Target, the SWIB/MDM2 domain of putative SWIB domain-containing protein R508 from Acanthamoeba polyphaga mimivirus: GFNKPQTVPQSLKDLLKINDDVLSRSKVTELMYKYFTDNKMYNSKTKREIIPNSKIKKLFGMKEGDIITFYNMQTWLKKVYNE

Starting binder, a 126-residue nanobody: EVQLLESGGGLVQPGGSLRLSCAASGFTSKFFFLSWVRQAPGKGPEWVSGIVWFPDVTYYADSVQGRFTISRDNSKNTLYLQMNSLRAEDTAVYYCARASLALLAEMPKHGPFDSRGQGTLVTVSS

Modelled complex:
Amino acid sequence: GFNKPQTVPQSLKDLLKINDDVLSRSKVTELMYKYFTDNKMYNSKTKREIIPNSKIKKLFGMKEGDIITFYNMQTWLKKVYNE
Amino acid sequence: EVQLLESGGGLVQPGGSLRLSCAASGFTSKFFFLSWVRQAPGKGPEWVSGIVWFPDVTYYADSVQGRFTISRDNSKNTLYLQMNSLRAEDTAVYYCARASLALLAEMPKHGPFDSRGQGTLVTVSS
């Protein structure tokens, strides 16, 4: 399940400054949202869109026109975990 | 430990309004999804509305869109549900429930909620 500890990909460890080798998806998700918050990546209006910075675009392999929402963020994260 | 306590339920006529509150405590992070889930007599639970606590992004089930408004007061750690244009089919026990943002896309089809209150009864009847 999402609370089960899993090996954290090195790219996420580097981005999120994680020292643990293993964390749950739930915990990594919280750290991702902390990252978005700390880097002011939320839409300034009533939008549900997260505006990626260059590091997030590289991490997720995003193309022009790709968007991140609260609903699709796990889909992006799955790609980082090669799922 | 996370604690959630619902209040504001009662008896109301069709077309009426009620405002539910959920007093929350014990959060160790602001990065979670908090929902209203209702259970009508003899039925399974039905997700009604939810909010990403930070940055305050709201979602609604189709059945309540335009009639219900979810909100929160961060200074009081309180979630609200403003229910307008109430109908008989809105009769249910309403629960406040917390879930990881990791499961947002699977709501309302999946639990688990990691915390839930005891509920508050809303009865919509003539």

The site combined a helical face of the target (S26, T29, E30, Y33, K34, T37) with loops bearing F2, Y42, K47, R48, F70 and Y71. Binder F31 in CDR1 lay against the helix, CDR2 reached target Y42, R48, F70 and Y71, and CDR3 stretched from target F2 to Y71. Numbering is sequential along each chain and follows no antibody scheme. All structures and binding outcomes here were predicted by computation, and none was measured.

## Trial 1

K30S/F54L/A102W/L103R made the modelled interaction far weaker than that of the starting design. L54 lost the contact with target T37 and R103 lost that with target F2, although W102 added target S26 and Q74. Position 30 had no steady contact either way. Lost hydrophobic packing may have contributed, but no edit was isolated.

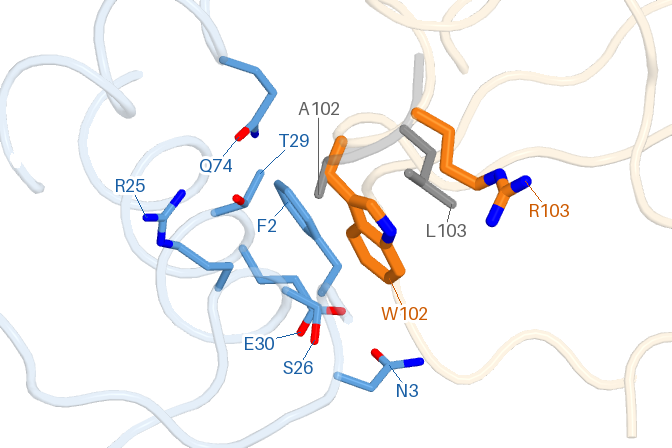
A102W and L103R are shown near target F2, S26, T29 and Q74, with old side chains gray, new ones orange and target residues blue. Only one of the repeated predictions is pictured each time, with dashes for its possible hydrogen bonds; the discussion ignores those that don't recur across predictions.

## Trial 2

The F31E/V57Y/T58Q/A102T variant was expected to be a much weaker binder than the start. Its placement was too uncertain to assign contacts. The replaced residues had touched target F2, the helix, R48 and F70, so several parts of the interface were altered at once.

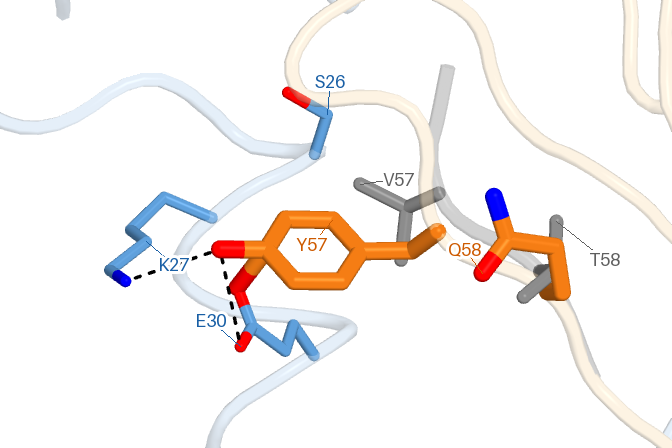
V57Y and T58Q are shown with target S26, K27 and E30, with the old binder overlaid on the new pose.

## Trial 3

With P55L/D56G/L104F/A105N, the modelled interaction became slightly stronger, making this the best design so far. L55 added target K47 to its contacts with Y42 and F70, F104 retained target F70 and Y71, and position 56 still had no steady partner. Where A105 had only touched target Y71, N105 hydrogen-bonded to its backbone and to target T75, and also met N72 and Q74. An amide plausibly suited this polar patch.

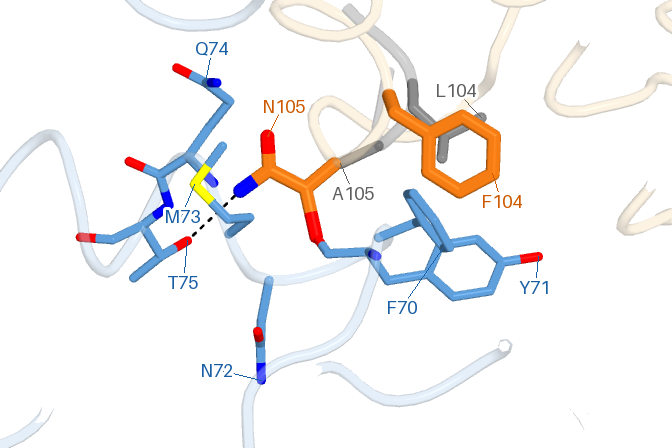
A105N and L104F are shown beside target residues F70 to T75.

## Trial 4

G111V weakened the modelled interaction relative to the best design so far. Neither residue steadily touched the target, so direct contacts did not explain the result. Valine may have restricted the CDR3 backbone.

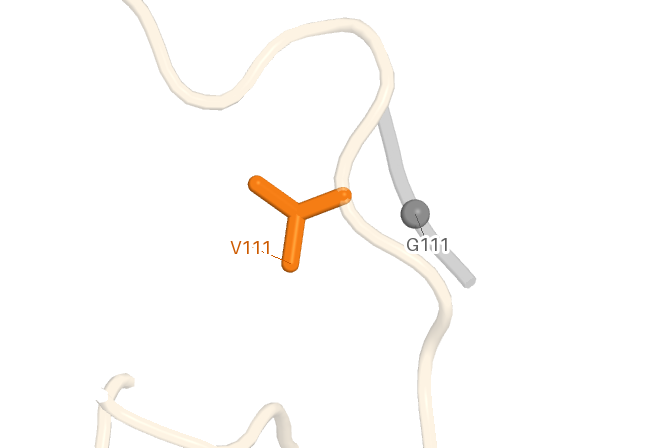
G111V is shown with no target residue near enough to draw.

## Trial 5

Y59Q was expected to give a far weaker binder. The tyrosine had rested against target Y71, whereas glutamine found no lasting partner. This suggested that packing between the two aromatic rings mattered.

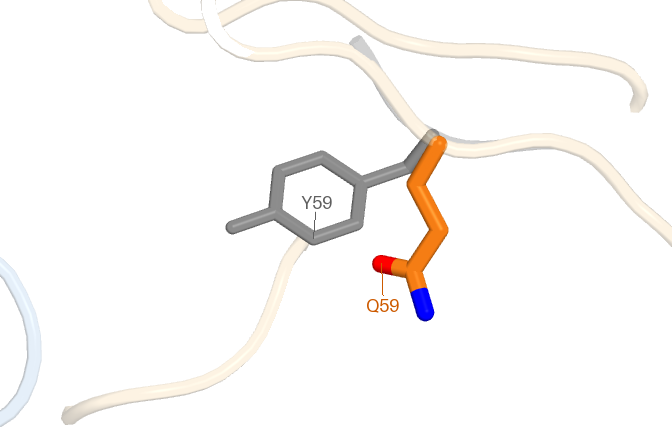
Y59Q is shown with the old binder overlaid on the new pose and no target residue near enough to draw.

## Trial 6

After Y59V/A102E/N105W/P112Y, the modelled interaction was much weaker. The binder shifted, and position 102 left target T29 to hydrogen-bond with F70, Q74 and T75. W105 lay against target F70 and Y71 without the asparagine's hydrogen bonds, V59 lost target Y71, and Y112 only grazed target F2, which proline had packed against. The new bonds apparently did not offset these losses.

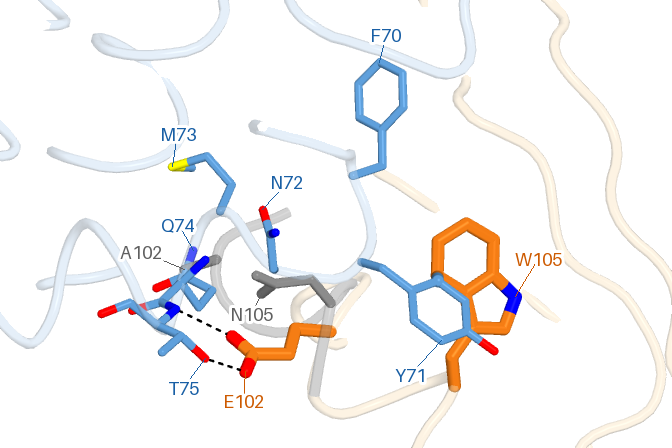
A102E and N105W are shown beside target F70 to T75, with the old binder overlaid on the new pose.

## Trial 7

F104Y greatly weakened the modelled interaction. Phenylalanine had nestled against target F70 and Y71, but tyrosine only brushed target Y71, Q74 and T75. The added hydroxyl was probably hard to accommodate in this aromatic patch.

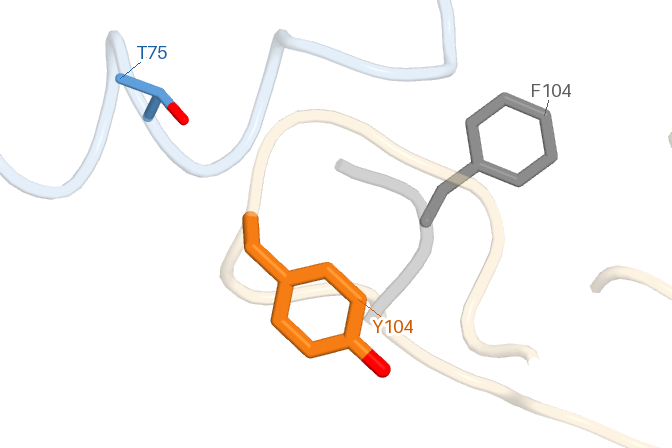
F104Y is shown near target T75, with the old binder overlaid on the new pose.

## Trial 8

S29H/Y59E/F104Y/K109W was expected to yield a weaker binder. Y104 left target F70 and Y71 to hydrogen-bond with target R25 and E83, while position 109, previously free, took over the aromatic pair. E59 traded ring packing for a salt bridge to target R48 and a hydrogen bond to Y71, and H29 met target E30 more fully than serine had. The loss was smaller than with F104Y alone, suggesting partial compensation by the other edits.

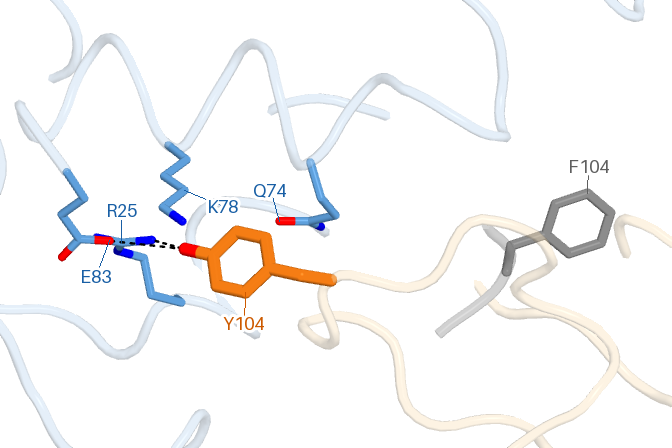
F104Y is shown with target R25, Q74, K78 and E83, with the old binder overlaid on the new pose.

## Trial 9

The modelled interaction became far weaker with V52W/L55F/S100R/A102Y. No reliable binding arrangement emerged. All four edits enlarged residues already in contact with the target, around F70, Y42, S26 and T29, so crowding was a plausible cause.

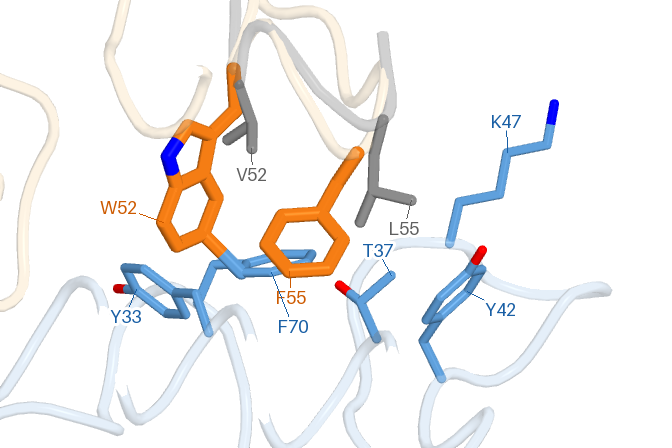
L55F and V52W are shown with target Y33, T37, Y42, K47 and F70.

## Trial 10

F104T produced a weaker modelled interaction. Threonine gave up the packing against target F70 and Y71 and made only glancing contact with target F2, Y71 and Q74. It was probably too small and polar to replace the ring.

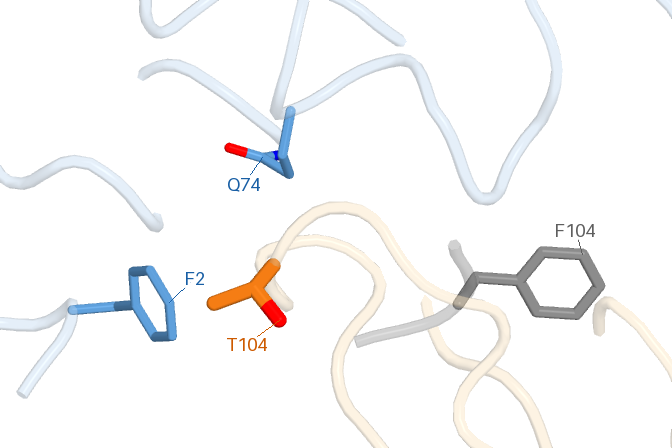
F104T is shown near target F2 and Q74, with the old binder overlaid on the new pose.

## Trial 11

L34M/L55G/F104L/P108I was expected to make a much weaker binder. The complex could not be modelled with confidence. Binder positions 34 and 108 had made no steady contact, whereas G55 removed a side chain that had touched target Y42, K47 and F70. L104 had reached target F70 and Y71 in the starting design, and its share of the loss was unclear.

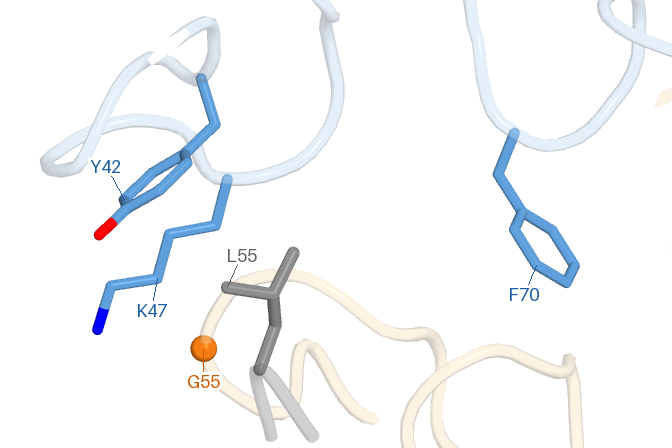
L55G is shown with target Y42, K47 and F70.

## Trial 12

N105A, a return to the starting residue, weakened the modelled interaction. Alanine bonded to target T75 through its backbone but lost the hydrogen bond to target Y71 and the packing around it. This single edit supported a contribution from asparagine in trial 3.

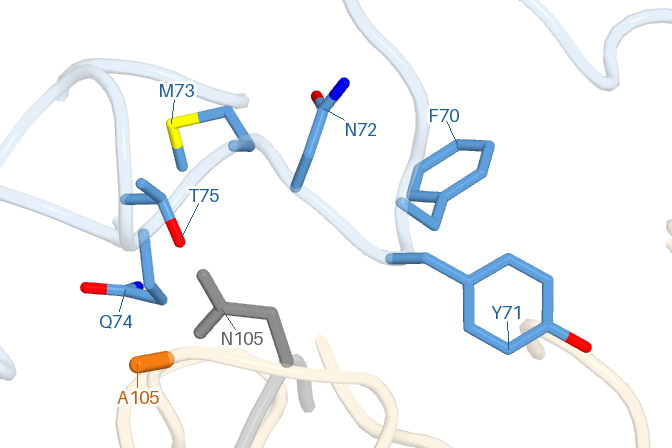
N105A is shown beside target residues F70 to T75.

## Trial 13

F54H was expected to give a stronger binder and was carried into the best design so far. Phenylalanine had lain against target Y33 and Y42. Histidine kept the first contact and hydrogen-bonded to target Y42, suggesting that a polar ring better matched the tyrosine's hydroxyl.

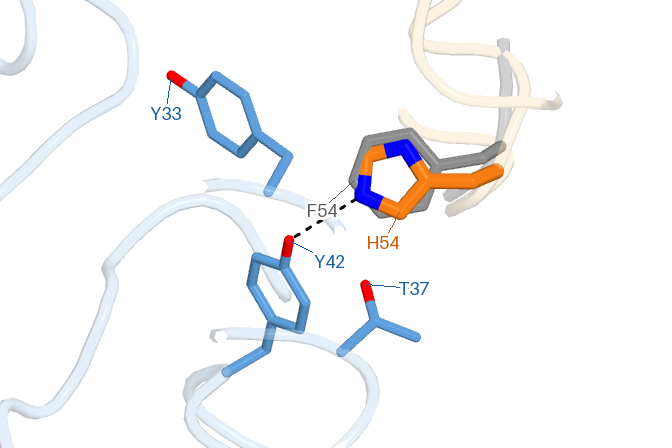
F54H is shown with target Y33, T37 and Y42.

## Trial 14

L101M left the modelled interaction essentially unchanged and was not kept. Methionine preserved the contact with target Y33 and added F70, while binder Y59 gained a hydrogen bond to target R48. These extra contacts brought no evident benefit.

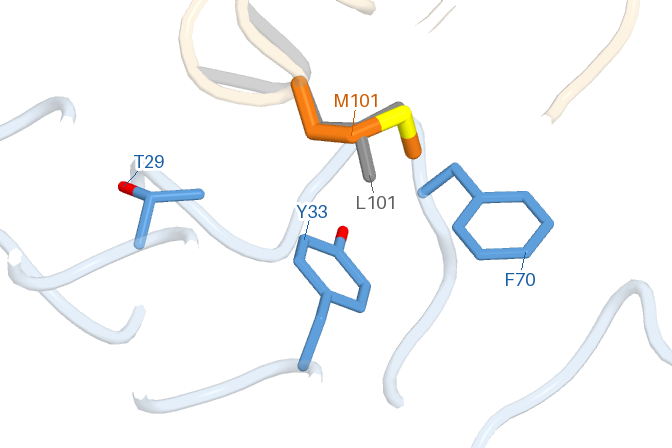
L101M is shown with target T29, Y33 and F70.

## Trial 15

With F31Q, the design was expected to be a far weaker binder. Phenylalanine had covered target E30, Y33 and K34, and the variant could not be placed reliably. Together with trial 2, which included F31E, this suggested that the ring anchored CDR1 on the helix.

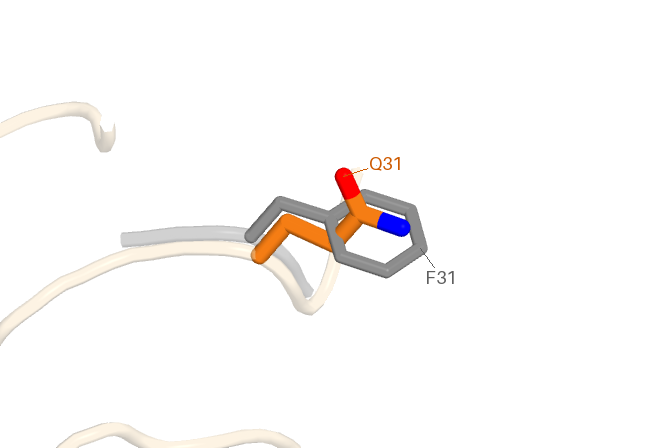
F31Q is shown with the old binder overlaid on the new pose and no target residue near enough to draw.

## Trial 16

L103Y strengthened the modelled interaction and was retained. Like leucine, tyrosine packed against target F2, but it also hydrogen-bonded to that residue's backbone. Binder A102 gained contact with target F2 as binder S100 lost it. Pairing a ring with a hydrogen bond probably suited this end of the target chain.

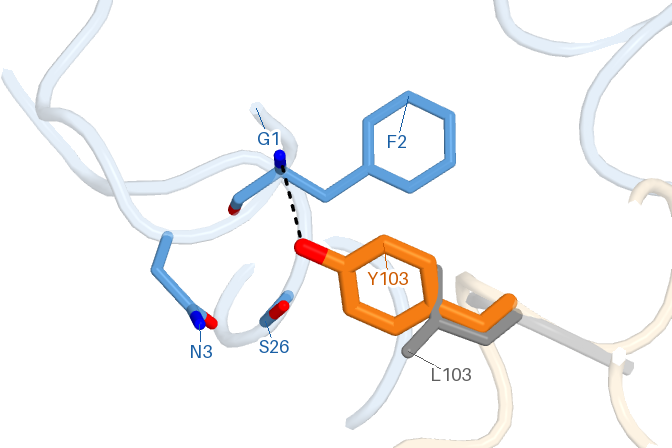
L103Y is shown with target G1, F2, N3 and S26.

## Overall result

The best design carried F54H/P55L/D56G/L103Y/L104F/A105N. It had a confidently predicted interface and was expected to be a far stronger binder than the start.

Final sequence: EVQLLESGGGLVQPGGSLRLSCAASGFTSKFFFLSWVRQAPGKGPEWVSGIVWHLGVTYYADSVQGRFTISRDNSKNTLYLQMNSLRAEDTAVYYCARASLAYFNEMPKHGPFDSRGQGTLVTVSS

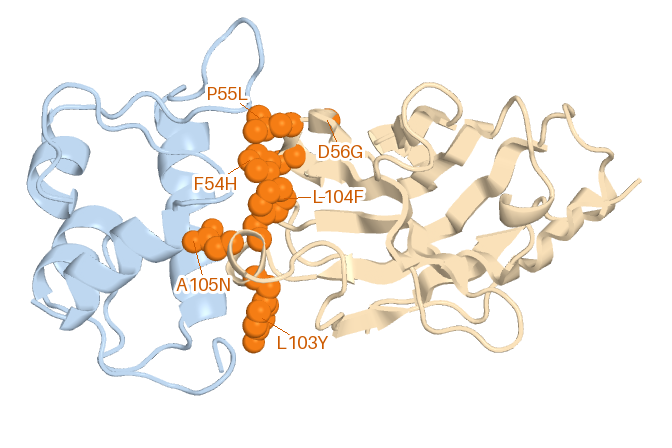
The whole final complex is shown with the target pale blue, the binder pale orange and side chains that differ from the start as orange spheres.

Against this target, the predictions favored three aromatic anchors on the binder: F31 on the helix around target Y33, Y59 against target Y71, and F104 against target F70 and Y71. Around these, they favored residues that combined packing with a hydrogen bond: H54 to target Y42, Y103 to the backbone of target F2, and N105 to the backbone of target Y71. Leucine and methionine served about equally at binder position 101, while L55 and G56 were never tested alone.

The predictions disfavored polar replacements for the anchors, even tyrosine at 104, as well as valine in place of binder G111. Combinations that enlarged binder V52, S100 or A102 also fared poorly, although their individual effects remained unresolved.